Researcher: The target is a toxin-activating lysine-acyltransferase from Ascidiaceihabitans sp.: MGTNKTDVPTSEEFTSTLGKASWLLAQSALHKNMPVSWIEPNIMAPLMFKQLRVFTRGNQPLAFLTWGYVSFAVSERLKHPDYQIALTDWRSGPDVAVVECVSPFVDGEQFKINFLKEVEQAKAARI

The starting antibody Fv has heavy (HC) and light (LC) chains, each numbered sequentially: VH: EVQLVESGGGLVQPGGSLRLSCAASGFTISSYHIHWVRQAPGKGLEWVAVIRFRGRGTAYADSVKGRFTISADTSKNTAYLQMNSLRAEDTAVYYCARDHRGSPGALEYWGQGTLVTVSS VL: DIQMTQSPSSLSASVGDRVTITCRASQDLIVYPAWYQQKPGKAPKLLIYSASNLGSGVPSRFSGSGSGTDFTLTISSLQPEDFATYYCQQFYRDLLTFGQGTKVEIK

The two are predicted to dock like this:
């Protein structure tokens, strides 16, 4: 939504990443039965914000995660397993929160931990 | 101290139903994957089901799909296995287990198991 | 689905022997298998994760190796407390599969 030009993926980047994320959902016994309508609010929205990362080994997608920059109130709501993230939640505040982690081939928790360490290191690297 | 305690096992007739519980302490189940693994008498380990709380996912072995349902009550820090249409081949000790933080699918903590006997 | 085939199904060995158990996957694995020890009447215990990493409190005589489809658990000097059944286990597409097990008997 209120993103600048540098924060919006090209058409090619969007479709390529959406394809990889969708393929990973299909490979996941935990996600393969999700309705197609799940994709827009949970995959396409964060992808438009460039808040989705696919992890690969060579050409093989292994996992993806999505994250938001959230307010305290949104971070608390995200702790509830049934909460459905709203479009406005993705950029509601300054704090990083991992929203989805789909990892049918690798450790999803280690992947999340490594990502959050990168965020912390980037903060510490500012002068 | 991480603990998992299974309960609810017993004797049931073929076609019957039984609900197993896995009470967890020392950790919050909504932060992990919880698995059920069974072992028929004198046989090997067979994975049965997994529940992932964040993102609301479950998966099942083909041998139990459509008959068993894994669920949880996070307010009680307890996972469940509802077993319907039970068959003699479902006779086993049922373990619940929690995954290892650093390796997916590696099961670090196990309960002591609960015996389910399906017999006429 | 990926199948895991363990060999041998059982073995007998003396204290001090080197023991090797193999596990073969029907396809190349991305996440390398875990190994479990189970003593009679007890729940399984995680020995090895990701092919070669020792679980908590596991003696250094246990080691794991392998890649692709072929994986090995080795006990370098068998001890009396190592009498148990050993299982390999893989993770693929959010599903788990165990090998059929290898019973190790101490003479």
């Amino acid at each position: 939504m209120g993103t600048n030009k540098t924060d919006v993926p090209t058409s090619e980047e969007f479709t390529s990443t959406l394809g990889k994320a969708s393929w990973l959902l299909a490979q996941s016994a935990l996600h393969k039965n999700m309705p197609v309508s799940w994709i827009e609010p949970n995959i396409m929205a964060p992808l438009m914000f460039k808040q989705l990362r696919v992890f690969t080994r060579g050409n093989q997608p292994l996992a993806f995660l999505t994250w938001g920059y959230v307010s305290f109130a949104v971070s608390e709501r995200l702790k509830h397993p049934d909460y459905q993230i709203a479009l406005t939640d993705w950029r509601s505040g300054p704090d990083v929160a991992v929203v989805e982690c789909v990892s049918p081939f690798v450790d999803g928790e280690q992947f999340k931990i490594n990502f959050l360490k990168e965020v912390e290191q980037a903060k510490a690297a500012r002068i | 101290e991480v603990q998992l305690v299974e309960s609810g096992g017993g004797l049931v007739q073929p076609g019957g139903s039984l609900r197993l519980s896995c009470a967890a302490s020392g950790f919050t189940i909504s932060s992990y994957h919880i698995h059920w693994v069974r072992q028929a008498p004198g046989k090997g380990l067979e994975w049965v089901a997994v529940i992932r709380f964040r993102g609301r996912g479950t998966a099942y072995a083909d041998s139990v799909k459509g008959r068993f349902t894994i669920s949880a009550d996070t307010s009680k820090n307890t996972a469940y296995l509802q077993m319907n249409s039970l068959r003699a081949e479902d006779t086993a000790v049922y373990y619940c287990a929690r995954d290892h933080r650093g390796s997916p699918g590696a099961l670090e903590y196990w309960g002591q198991g609960t015996l389910v006997t399906v017999s006429s | 689905d990926i199948q895991m085939t363990q060999s041998p199904s059982s073995l007998s060995a003396s204290v001090g022997d080197r023991v090797t158990i193999t596990c073969r996957a029907s396809q190349d694995l991305i996440v390398y298998p875990a190994w479990y020890q189970q003593k009679p009447g007890k729940a399984p215990k995680l020995l090895i994760y990701s092919a070669s990493n020792l679980g908590s409190g596991v003696p250094s005589r246990f080691s794991g190796s392998g890649s692709g489809t072929d994986f090995t658990l080795t006990i370098s000097s068998l001890q009396p407390e190592d009498f148990a059944t050993y299982y390999c286990q893989q993770f693929y597409r959010d599903l788990l599969t165990f090998g059929q097990g290898t019973k190790v008997e101490i003479k």

Modeller: All structures and binding outcomes here are computational estimates, not measurements.

Researcher: What does the first trial, HC A59W, do?

Modeller: The predicted effect is strongly negative, so the starting design remains the reference. HC Ala59, in CDR-H2, rests against target Ala29, whereas the tryptophan variant cannot be placed reliably. There is probably too little room beside this target loop for an indole ring.

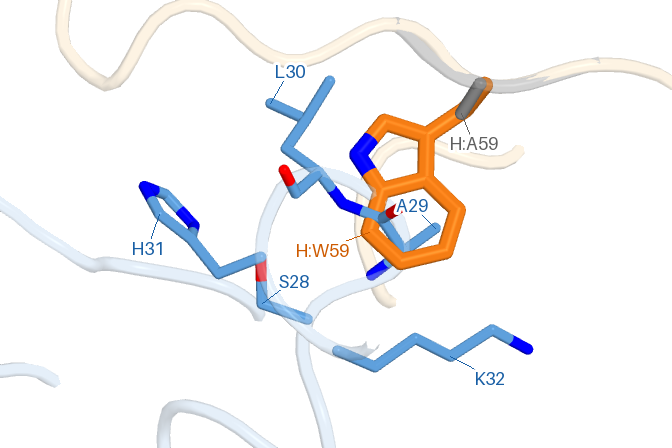
HC A59W is overlaid on the earlier pose, with the old side chain gray, the new one orange and target residues Ser28 to Lys32 blue. In every panel, a dashed line is a polar contact in that particular model; the text goes by what most predictions agree on, which may be fewer bonds.

Researcher: What about HC G105S, in CDR-H3?

Modeller: Its predicted effect is positive, and this becomes the reference. Glycine has no stable target contact, and serine only grazes target Asp107. Elsewhere, HC Ser103 gains a side-chain hydrogen bond to that aspartate as HC Pro104 loses its packing there. HC Arg52 also settles against target His31, and HC Arg54 forms a salt bridge with target Glu100. Replacing flexible glycine may help indirectly, by steadying the loop.

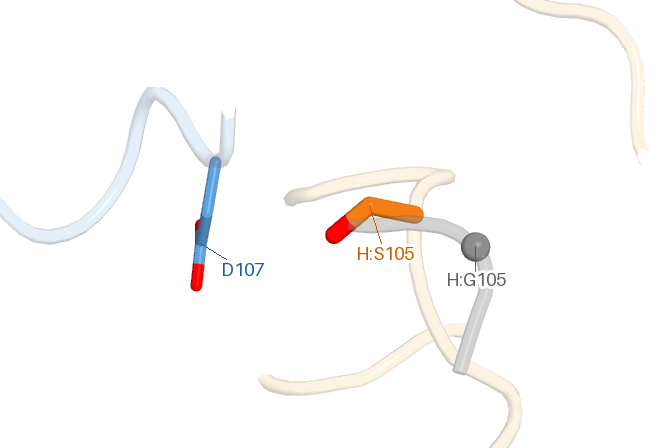
HC G105S is shown with target Asp107.

Researcher: And HC G57L, in CDR-H2?

Modeller: The prediction is positive, so leucine joins the reference. Where glycine only brushes target Leu30, leucine lies against Leu30, His31 and Met34. Covering this largely nonpolar patch plausibly explains the gain. HC Arg52 gives up its packing on target Leu30 and His31, while HC Arg101 gains a salt bridge to target Asp107.

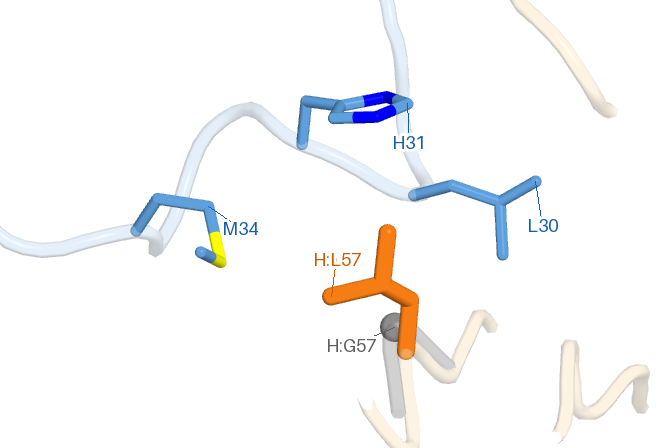
HC G57L is shown with target Leu30, His31 and Met34.

Researcher: How does LC L95I, in CDR-L3, fare?

Modeller: The predicted effect is neutral, and the reference keeps leucine. Both isomers sit against target Ala29, apparently offering similar nonpolar surface.

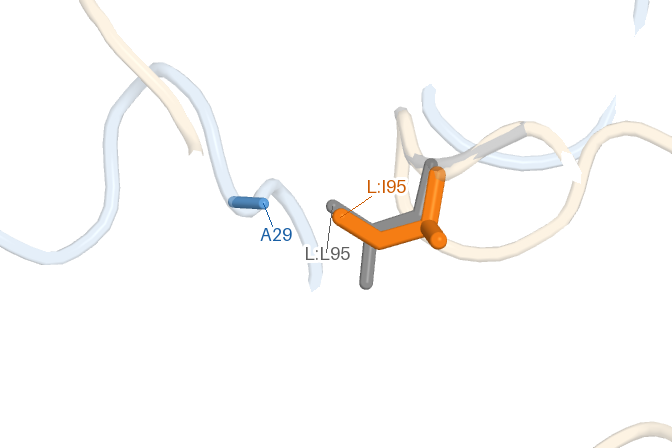
LC L95I appears beside target Ala29.

Researcher: What about its neighbour, LC D94N?

Modeller: It makes essentially no predicted difference, so aspartate stays. Asparagine preserves the hydrogen bonds to target Ser28 and the Pro104 backbone, and all the packing except on target Ala29, suggesting that the charge is dispensable. HC Phe53, Arg56 and Pro104 gain packing, while HC Arg101 and LC Ser50 lose contacts.

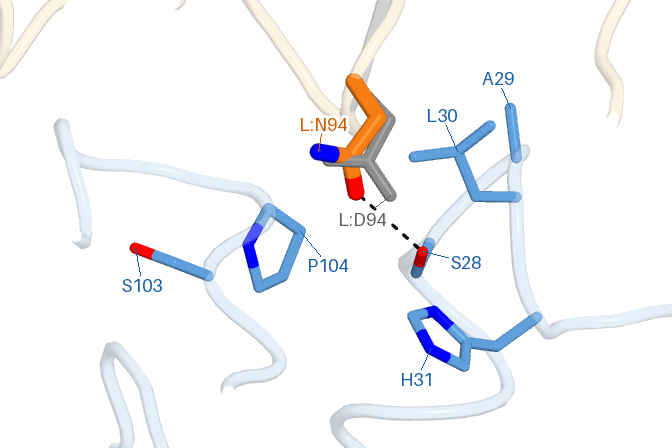
LC D94N is shown with target Ser28 to His31, Ser103 and Pro104.

Researcher: What happens with HC V50A, in CDR-H2?

Modeller: The modelled effect is neutral, leaving the reference unchanged. Valine and alanine both merely skim target Leu30, so there seems little contact to lose.

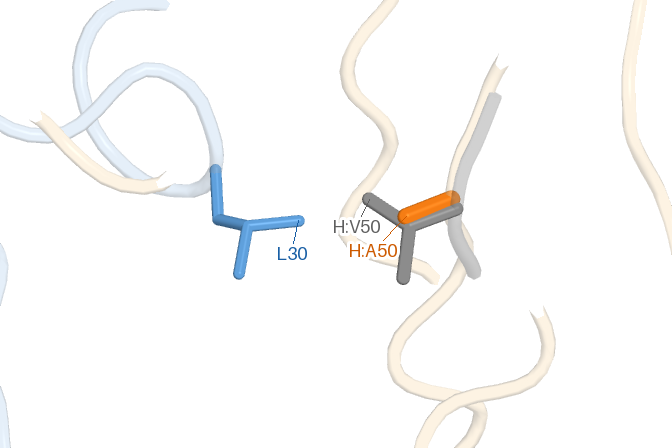
HC V50A appears with target Leu30.

Researcher: And LC S50K, in CDR-L2?

Modeller: The prediction is neutral, and serine is retained. Its hydrogen bond to target Asp107 gives way to lysine's faint contact with Asp107 and Gln110, with no salt bridge despite the opposite charges. HC Arg101 loses its contacts with target Asp107 and Glu109, perhaps offset by gains at HC Arg54, Arg56 and Pro104.

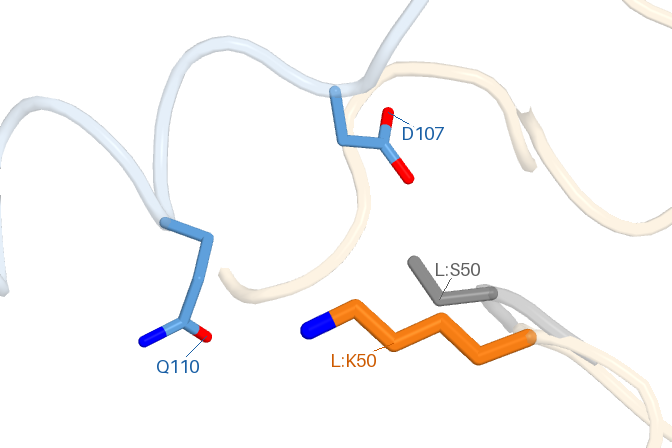
LC S50K is shown with target Asp107 and Gln110.

Researcher: What does HC S105D do?

Modeller: Its predicted effect is neutral, so the reference keeps serine. Aspartate presses against target Asp107, which serine only grazes, bringing like charges together, and LC Ser50 loses its hydrogen bond there. The contacts do not explain why no penalty appears.

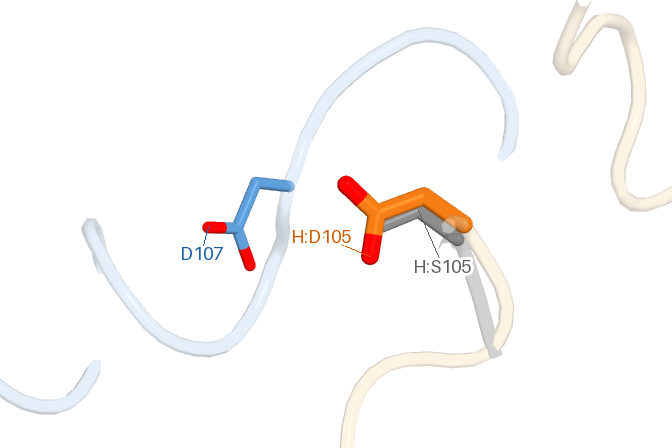
HC S105D appears beside target Asp107.

Researcher: How about HC R56Y, in CDR-H2?

Modeller: This substitution is predicted to be neutral and is not kept. Arginine's salt bridge with target Asp82 is exchanged for tyrosine's packing against Pro81 and Asp82, while HC Arg101 stops packing on target Glu109. The ring's contact may compensate for the lost charge pair.

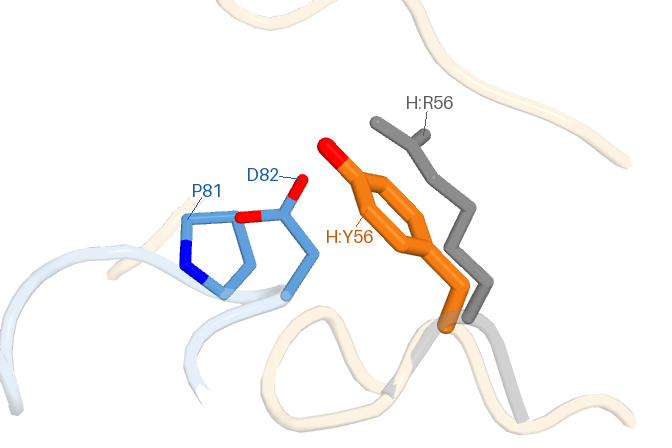
HC R56Y is shown with target Pro81 and Asp82.

Researcher: What comes of HC S30E + HC V50F?

Modeller: Together they have a negative predicted effect, and neither is carried forward. In CDR-H1, glutamate loses serine's marginal contact with target Lys79. Phenylalanine leans on target Leu30 more fully than valine does. Around target Asp107 and Glu109, HC Pro104 and Ser105 gain contacts, but the HC Arg101 salt bridge and LC Ser50 hydrogen bond disappear. The larger ring might shift the fit, though neither substitution is tested alone.

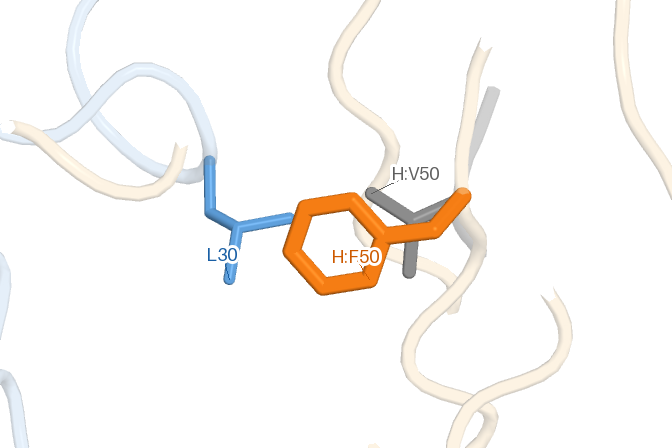
HC V50F is shown with target Leu30.

Researcher: And LC Y92L + LC D94F, both in CDR-L3?

Modeller: The predicted effect is negative, so the reference stands. Leucine, like tyrosine, rests on target Phe105. Phenylalanine reaches target His31 and Ser103 but lacks aspartate's hydrogen bonds to target Ser28 and the Pro104 backbone. LC Phe91 also loses its packing on target Phe105 and HC Arg101 its salt bridge, while HC Ala59 picks up target Leu30. The missing hydrogen bonds may matter, since the neutral asparagine variant keeps them, but either substitution could contribute.

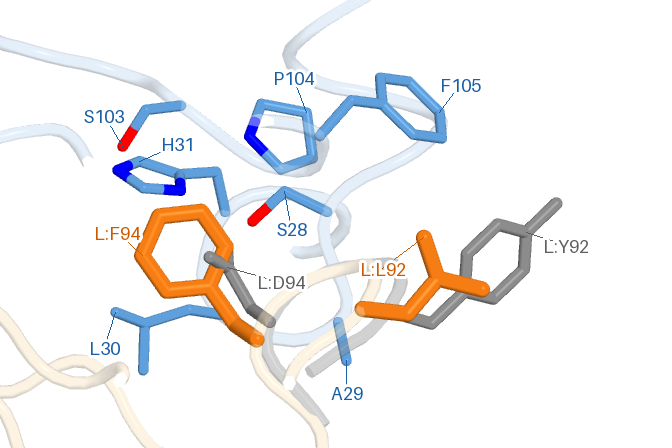
LC Y92L + LC D94F is shown with target Ser28 to His31 and Ser103 to Phe105.

Researcher: What about HC R54K + LC V31S?

Modeller: A positive effect is predicted, and both enter the reference. In CDR-H2, lysine keeps arginine's hydrogen bond to the target Val99 backbone but loses the salt bridge with Glu100. In CDR-L1, valine only brushes target Phe105, whereas serine hydrogen bonds to its backbone and sits against target Val106. A small hydroxyl side chain plausibly suits this exposed backbone, although the trial cannot separate the two substitutions.

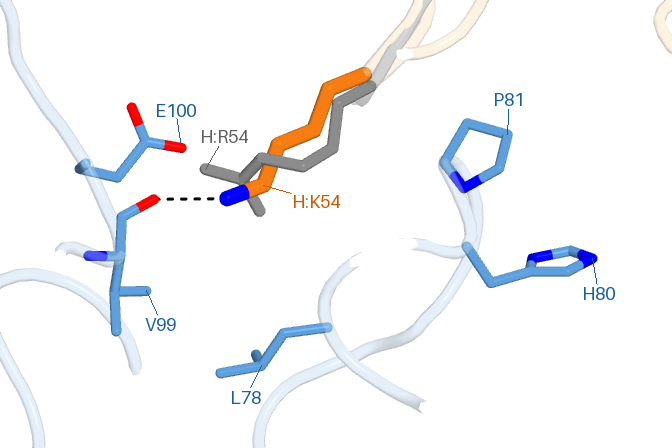
HC R54K is shown with target Leu78, His80, Pro81, Val99 and Glu100.

Researcher: How does HC R52Q, in CDR-H2, compare?

Modeller: It is neutral in the predictions, so arginine stays. Glutamine trades the salt bridge with target Glu100 for packing against target Leu30. HC Lys54 then leaves the target Val99 backbone and pairs with Glu100, possibly covering the loss.

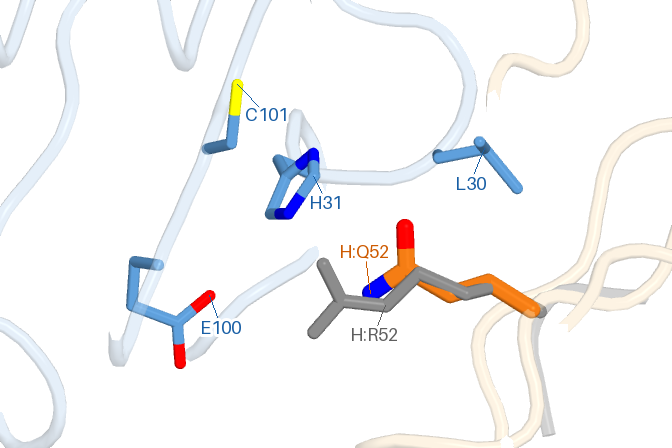
HC R52Q appears with target Leu30, His31, Glu100 and Cys101.

Researcher: And HC V50P + HC F53Y, in the same loop?

Modeller: The pair's predicted effect is negative, and neither is kept. Valine packs against target Leu30 in this reference, but proline hardly reaches it. Phenylalanine and tyrosine both just skim target Pro81. HC Arg52 and Lys54 gain polar contacts and HC Lys65 no longer lies close to target Lys32, while LC Asp94 loses packing on target Ser28. Proline may strain the backbone, but the contacts leave the cause unresolved.

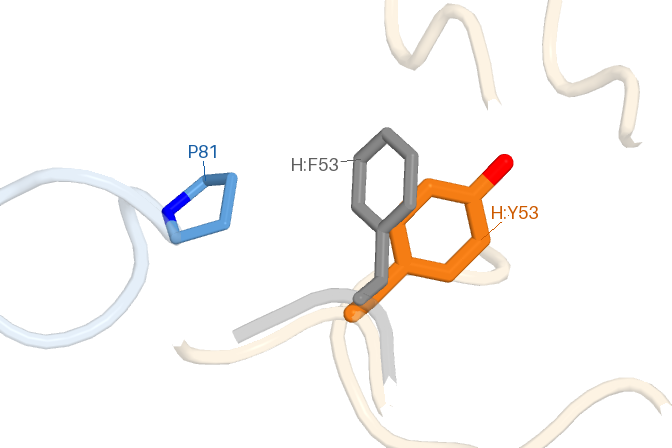
HC F53Y is shown with target Pro81.

Researcher: Which design is best overall?

Modeller: The one carrying HC R54K + HC G57L + HC G105S + LC V31S, whose predicted effect relative to the start is strongly positive, with a confidently modelled interface: VH: EVQLVESGGGLVQPGGSLRLSCAASGFTISSYHIHWVRQAPGKGLEWVAVIRFKGRLTAYADSVKGRFTISADTSKNTAYLQMNSLRAEDTAVYYCARDHRGSPSALEYWGQGTLVTVSS VL: DIQMTQSPSSLSASVGDRVTITCRASQDLISYPAWYQQKPGKAPKLLIYSASNLGSGVPSRFSGSGSGTDFTLTISSLQPEDFATYYCQQFYRDLLTFGQGTKVEIK

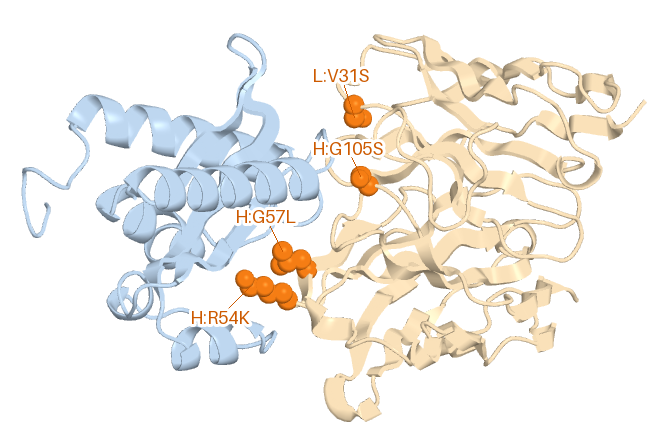
The whole final complex shows the target in pale blue, the binder in pale orange and the substituted side chains as orange spheres.

Researcher: What does this target want from a binder?

Modeller: The predictions favor nonpolar cover on two patches: leucine at HC 57 over target Leu30, His31 and Met34, and LC Ile30, Phe91 and Tyr92 around target Phe105. Hydrogen bonds border these patches, from LC Arg93 to target Gln27, aspartate or asparagine at LC 94 to target Ser28, and LC Ser31 to the target Phe105 backbone.

Among the target's acidic residues, Glu100 pairs with a basic side chain at HC 52 or 54, and Asp82 accepts arginine or tyrosine at HC 56. Target Asp107 takes hydrogen bonds from HC Ser103 and LC Ser50, with serine favored over glycine at nearby HC 105 and aspartate about as good as serine.

The predictions also favor keeping HC 59 small. Less certainly, because the evidence comes from paired substitutions, they argue against phenylalanine or proline at HC 50 and against trading the hydrogen bonds at LC 94 for aromatic bulk.